# Fitting a minibinder to a bacterial acetyltransferase

The target is a bacterial acetyltransferase of the CysE/LacA/LpxA/NodL family, possibly a single domain of it: MGDYCAIAANVDCYNVAPITLQTKVAISQRSFLCTASHDISSVLRPLIYSAIRVESHVWVAAEAMIHPGVTLHEGCVVGARAVVLRDVQPWSIVVGSPATVVGIRKVTDKDLLQVPKGEV

The starting design is a minibinder of 72 residues: GRNTITFLRTPDTVDLEASERDGDKSVTARARATKEGDKWDPKIISFKAKGVKDPKKFLKFFKRNLKNLISQ

This is the structural model for those sequences.
Amino acid sequence: MGDYCAIAANVDCYNVAPITLQTKVAISQRSFLCTASHDISSVLRPLIYSAIRVESHVWVAAEAMIHPGVTLHEGCVVGARAVVLRDVQPWSIVVGSPATVVGIRKVTDKDLLQVPKGEV
Amino acid sequence: GRNTITFLRTPDTVDLEASERDGDKSVTARARATKEGDKWDPKIISFKAKGVKDPKKFLKFFKRNLKNLISQ
Repeated sequence: MGDYCAIAANVDCYNVAPITLQTKVAISQRSFLCTASHDISSVLRPLIYSAIRVESHVWVAAEAMIHPGVTLHEGCVVGARAVVLRDVQPWSIVVGSPATVVGIRKVTDKDLLQVPKGEV
Repeated sequence: GRNTITFLRTPDTVDLEASERDGDKSVTARARATKEGDKWDPKIISFKAKGVKDPKKFLKFFKRNLKNLISQ
């Protein structure tokens, strides 16, 4: 059981809407999952909120930022220091700021069940 | 088994729910932590287990995630 889903130490969250992690998700150190932002289309900049969903087998590497409302679909990888503005398709590898796809995982269902979750 | 963690964190509160299901067996835990000054006061709100032989293992996992969410 111990490390099915792991939220590493120093993961920052400012979320006024829920963040949901499914099976065998890993969120690495100092990543920021933010469910709130301000609507810049209004000069008053009212707060807006949108939930974040992280599907099974997703790995978010260290110091990434996930924007409000983003779904990280099953098996995707978010590279270190990536800034994710939009949904990431299943098994995609994204890096950079703003994050873009740089590869697709080669899918073999059993390999991905071994995502490491022992470190905190 | 399948598990899910759902949490909501504000500057002075954390709500955490975690569950695991494996067929007819299930376990669910809920907690709320509140911050007073610089210190968090976590409290387990509920813990329910059905058919699970060693629910303490799940509770350890749950408490570890709670600690990480409030250890800033």

The site lies mostly within the target's first 23 residues. Its loops offer nonpolar side chains such as M1, Y4, C5, I7, C13 and P18 among the polar D3, N10 and N15, and a short strand runs from I19 to Q22. The starting design has no reliable placement on the target.

All the structures here are models, and every effect on binding is computed from them rather than measured. Each round is compared with the working design, the best one so far. From here on, target residues are always marked as the target's, and all others belong to the binder.

## The binder's first strand

Round 1 makes R2N/F7L, and the result ranks about level with the start. The pair removes a positive charge and an aromatic ring from the first strand. Neither version settles convincingly on the target, so there are no contacts to compare, and the starting sequence stays.

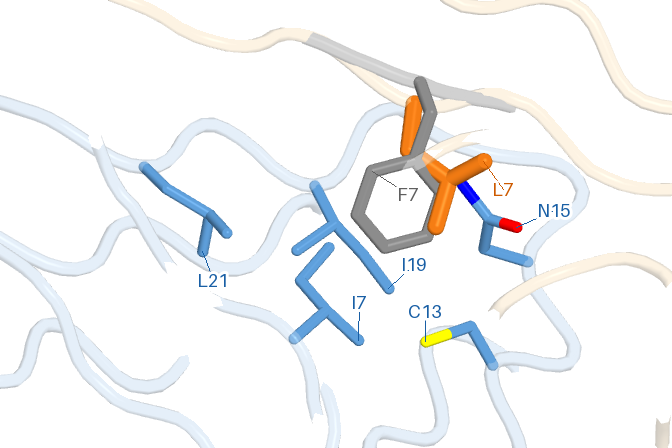
F7L is shown with target I7, C13, N15, I19 and L21, the old side chain in gray, the new one in orange and target residues in blue. Dashes in these pictures mark polar contacts in a single prediction; a bond that most other predictions lack is treated as absent in the text.

Round 2 tries N3L/F7M/L8R/Q72P, which leaves the ranking essentially unchanged. The strand becomes more hydrophobic at position 3, swaps its ring for methionine at 7 and takes a charge at 8, while proline ends the chain. The placement is still uncertain, and nothing is kept.

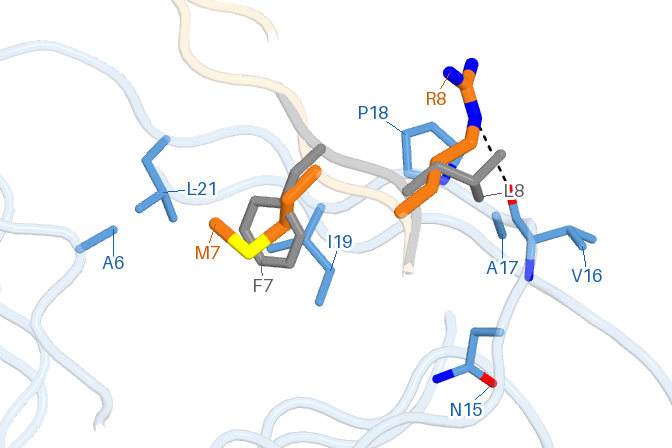
F7M and L8R appear with target residues including N15, V16, P18, I19 and L21.

With N3L/I5L/L8T/Q72N in round 3, the modelled interaction gets stronger, and this becomes the working design. The binder now has a defined position, its first strand paired with the target's strand. Backbone hydrogen bonds join L3 to target T23 and L5 to target L21. The L3 side chain lies against target Y4, C5 and T23, and L5 against target C5 and L21. T8 rests on target P18, while N72 only grazes target N10.

The leucines plausibly cover nonpolar surface while the backbone sets the register, but no single change can take the credit. N3L was also present in round 2, where it was not enough.

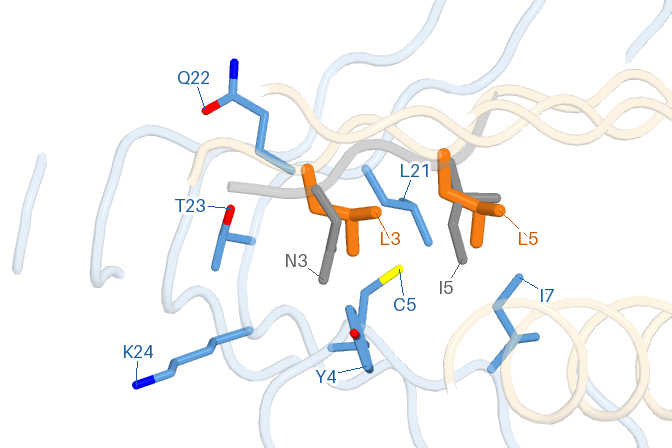
N3L and I5L are drawn with target residues including Y4, C5, L21 and T23.

## The strand and its surroundings

Round 4 introduces P11E/L16Q and scores above the working design, so both changes are carried forward. P11, in the loop after the first strand, brushed target Y14, whereas E11 has no persistent partner. Position 16, on the second strand, has none before or after. Both side chains become more polar, but the contacts do not explain the gain.

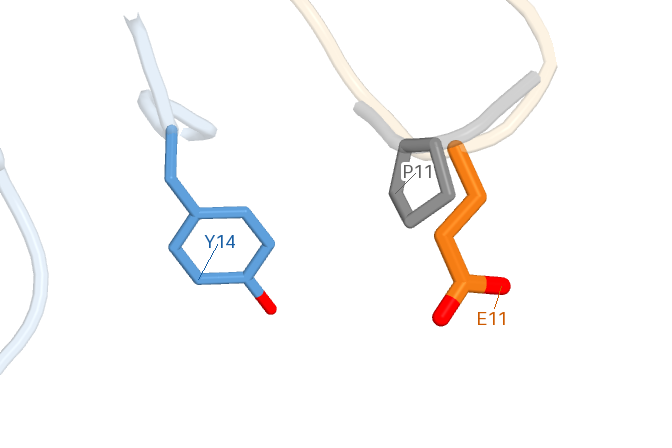
P11E is shown with target Y14.

Round 5, L3W/F7H/E20Y/K57F, ranks far lower and is dropped. All four original residues met the target. L3 lay against target Y4, C5 and T23, E20 on the second strand against target M1, and K57 in the helix against target Y4. F7 sat among target I7, C13, N15, I19 and L21, with its backbone bonded to target N15 and I19. The variant cannot be placed reliably. A polar histidine may suit that largely nonpolar cluster poorly, and tryptophan may crowd position 3, though the effects cannot be separated.

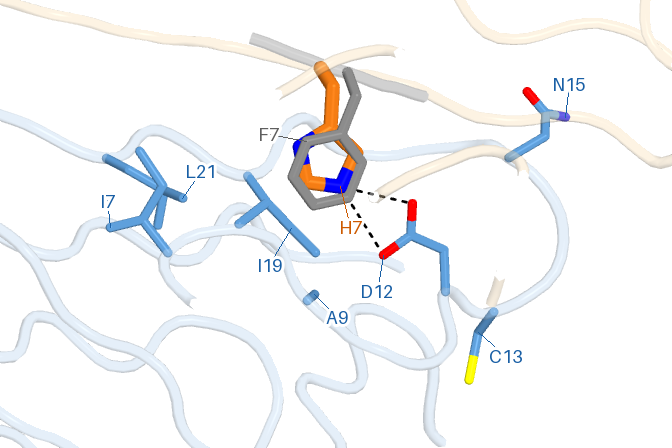
F7H appears among target residues including I7, C13, N15, I19 and L21.

In round 6, L5R/F7M/T8V/K57F makes the modelled interaction much weaker and is also set aside. Again the binder loses its defined position. Arginine brings a charge to where L5 covered target C5 and L21, and methionine replaces the rigid ring of F7 with a flexible chain. Either could unsettle the strand, but the residues facing target P18 and Y4 change too, so the blame is uncertain.

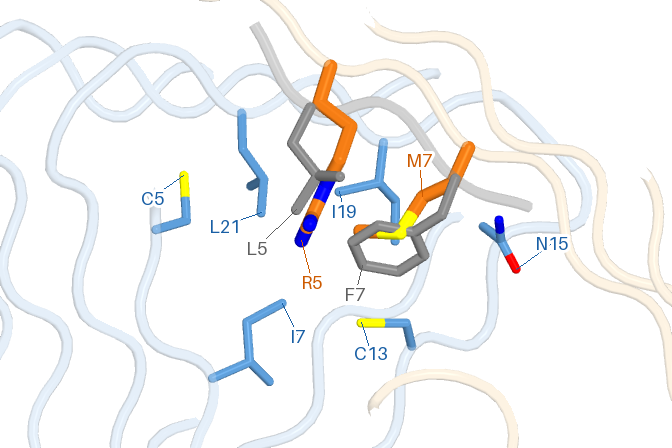
F7M and L5R are shown with target C5, I7, C13, N15, I19 and L21.

## The helix face

Round 7 puts K57F/N65L in the helix, a pair that is expected to hurt and is not kept. L65 makes fuller contact with target I7 than N65 did. However, F57 only skims target Y4, which the lysine had leaned on, and L5 loses target C5. Lysine's long, flexible chain can lie along an aromatic ring, and phenylalanine may be unable to reach the same spot.

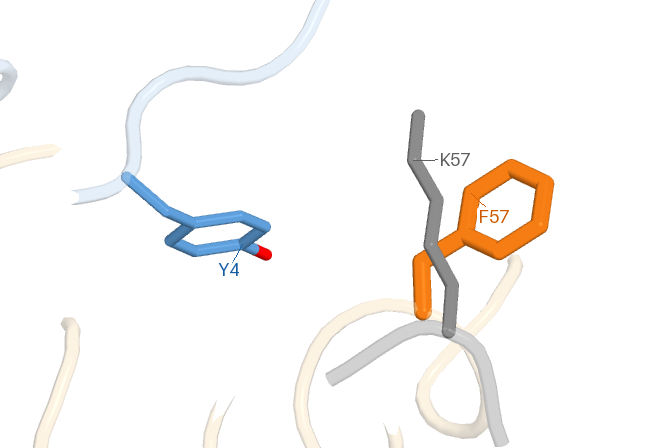
K57F is drawn with target Y4.

## Around target N15 and P18

Round 8 tests R9L alone, and it scores below the working design. At this end of the first strand, both residues hydrogen-bond through the backbone to target N15, and leucine adds a contact with target C13. Since nothing visible is lost, the contacts leave the drop unexplained. R9 stays.

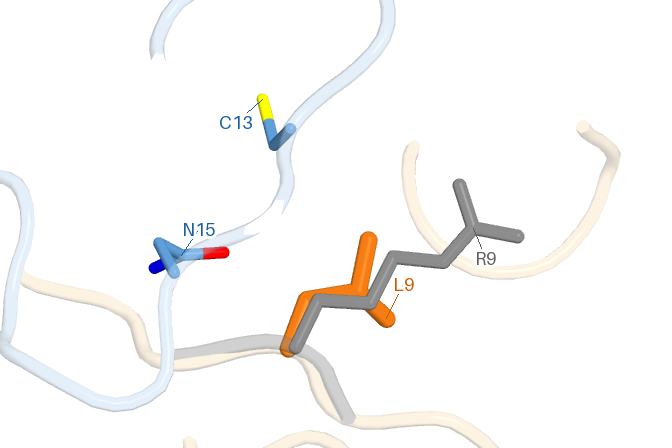
R9L appears with target C13 and N15.

The single change F7I in round 9 weakens the modelled interaction. Isoleucine keeps the backbone pairing with target I19 but gives up the ring's packing against target I7, C13, N15, I19 and L21. Its neighbours suffer too: T6 loses its hydrogen bond to target T20, T8 leaves target P18, and R9 loses part of its bonding to target N15. A new contact between L69 and target I7 does not compensate. The shorter, branched side chain probably cannot fill the space, which suggests that the ring seats this whole stretch. F7 is retained.

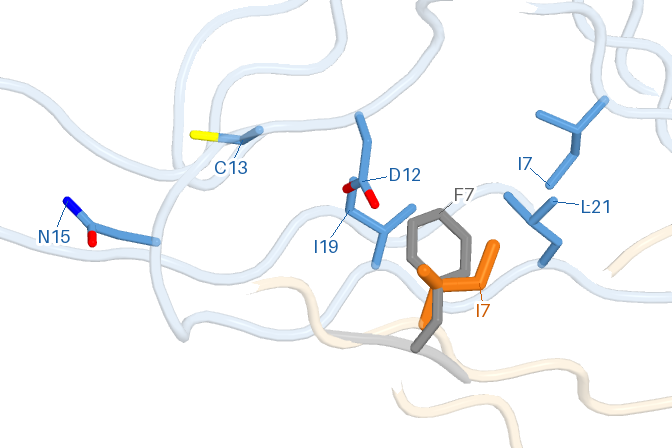
F7I is shown with target I7, D12, C13, N15, I19 and L21.

Round 10 combines T8A/F61M and ranks lower, leaving the working design as it was. Where threonine rested on target P18, alanine makes only glancing contact with target N15, V16 and P18. In the helix, M61 keeps target Y4 but loses target C5, and F58 comes away from target Y4. N65 gains hydrogen bonds to the backbone of target C5 and I7, and L69 reaches target I7, but these apparently do not repay the lost packing.

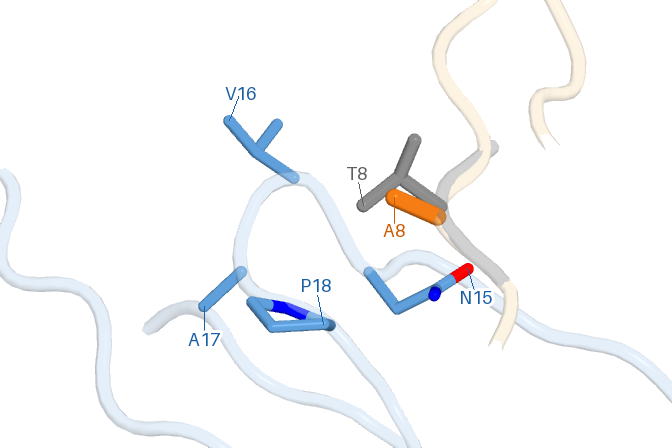
T8A is drawn with target N15, V16, A17 and P18.

## The target's N terminus and strand edge

S26W/F58W, in round 11, is expected to help, and both tryptophans join the working design. On the third strand, S26 had no lasting contact, and W26 just reaches target M1. W58 lies against target Y4, as the phenylalanine did. Elsewhere, the backbone of G1 now bonds to target D3, E20 meets target G2, and D22 bonds to the backbone of target M1. The larger rings may help settle the target's N terminus against the binder, although their separate shares are unknown.

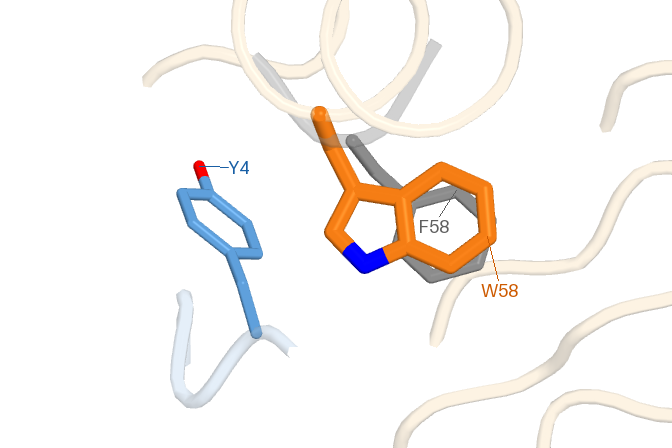
F58W appears with target Y4.

Round 12 makes R2K/L3F/L5I/T6I, which scores below the working design and is discarded. Position 2 stays at the fringe of target T23, and F3 adds target D3 to the leucine's contacts. I5 packs against target L21 instead of target C5. I6 cannot make threonine's hydrogen bond to target T20 and only brushes that stretch. Farther away, N72 gains a bond to the backbone of target V11 as N68 loses its bond to target I7. The strand pairing survives, so the cost may lie in side-chain fit or the missing hydroxyl.

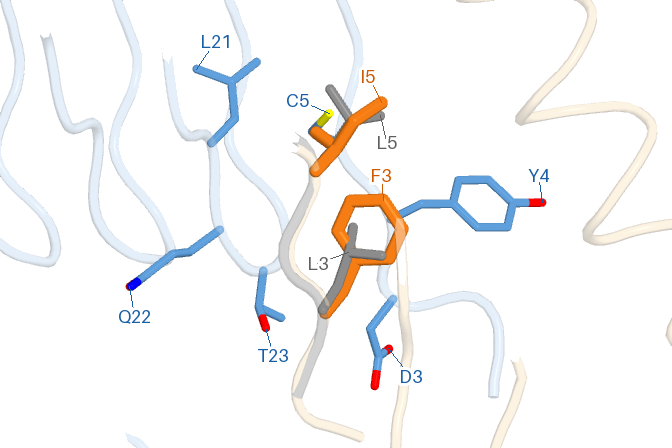
L3F and L5I are shown with target D3, Y4, C5, L21, Q22 and T23.

With F7P/T8L in round 13, the design ranks far lower, and neither change is kept. No dependable placement remains. Proline removes the ring and also lacks the amide hydrogen used in strand pairing, just where F7 bonds to the backbone of target I19. That is the likeliest cause, though leucine in place of the threonine on target P18 may contribute.

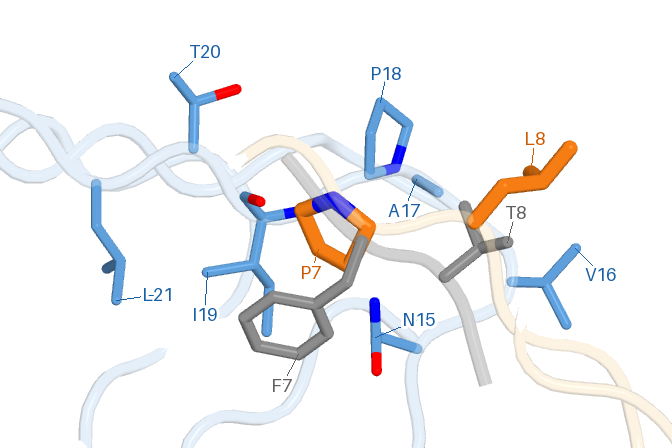
F7P and T8L, laid onto the earlier design's pose, are drawn with target N15 through L21.

## The helix and the target's loops

Round 14 changes only N68D, and the modelled interaction gets stronger, so the aspartate is carried forward. N68, in the helix, hydrogen-bonded to the backbone of target I7, whereas D68 makes only slight contact there. Meanwhile N72 settles against target N10 and bonds to the backbone of target N10 and V11. Aspartate lacks asparagine's side-chain donor, and releasing that bond may let the binder's C terminus sit better on the target loop.

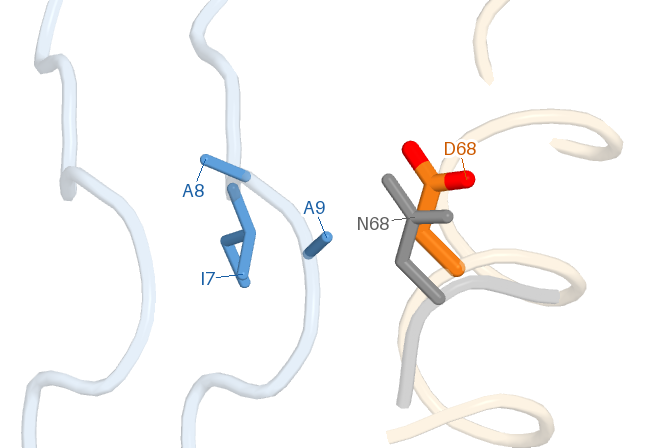
N68D appears with target I7, A8 and A9.

Round 15 brings A49P/W58F, which scores far below the working design and is dropped. W58 had been covering target M1 and Y4, while A49, on the fourth strand, made no consistent contact. The variant has no trustworthy position on the target. Because earlier designs docked with F58, I suspect that proline disturbs the binder's own sheet, but this round does not isolate it.

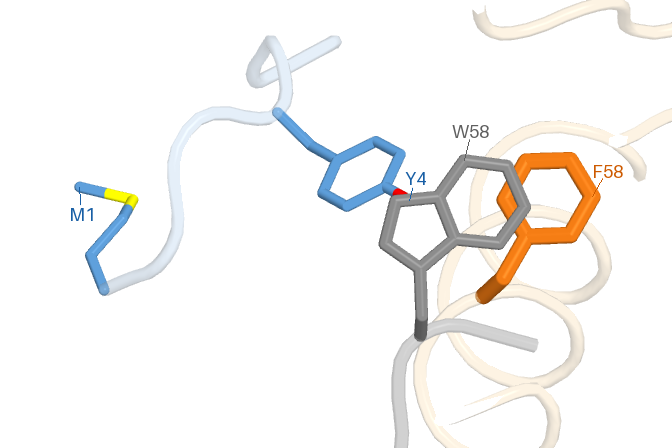
W58F is shown with target M1 and Y4.

In round 16, T8I/F61M is expected to hurt badly and is not adopted. I8 keeps target P18 and adds target V16, yet F7 loses its packing against target N15. M61 again holds target Y4 without target C5, and D22 loses its bond to target M1. The fall is larger than in round 10, which hints that extra bulk at position 8 displaces the neighbouring ring, although the working design has also changed since then.

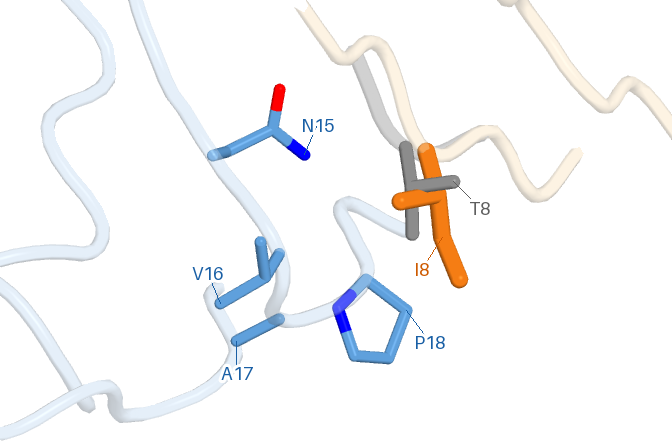
T8I is drawn with target N15, V16, A17 and P18.

## The whole interface

The best design overall comes from round 14 and carries N3L/I5L/L8T/P11E/L16Q/S26W/F58W/N68D/Q72N. It ranks far above the start, and its interface is predicted with confidence.

Its sequence is: GRLTLTFTRTEDTVDQEASERDGDKWVTARARATKEGDKWDPKIISFKAKGVKDPKKWLKFFKRNLKDLISN

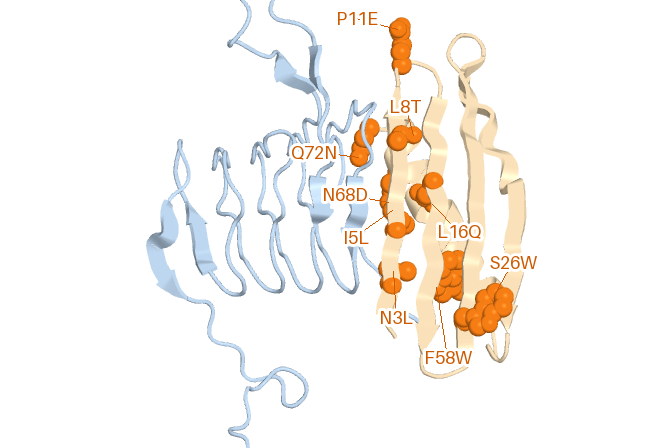
The final complex shows the target in pale blue and the binder in pale orange, with side chains that differ from the start as orange spheres.

The predictions favor a binder strand whose backbone bonds to target T23, L21, I19 and N15 through positions 3, 5, 7 and 9. The clearest side-chain preference is phenylalanine at 7, set among target I7, C13, N15, I19 and L21. Arginine is also preferred to leucine at 9. On the less direct evidence of combined changes, the models favor leucines at 3 and 5 over target C5, and small, polar threonines at 6 and 8 facing target T20 and P18.

Beside the strand, they favor aromatic residues at 58 and 61 to cover target M1, Y4 and C5. V27 and V52 add nonpolar contact with target M1, while E20 and D22 hydrogen-bond to the target's N-terminal backbone. At the binder's C terminus, the favored arrangement is aspartate at 68 with an asparagine at 72 that bonds to the backbone of target A8, N10 and V11.

The predictions argue against replacing the ring at 7 and against combinations that put proline in a strand, arginine at 5, phenylalanine at 57 or methionine at 61. An added hydrophobic contact is not enough by itself, since several variants gain one and still rank lower.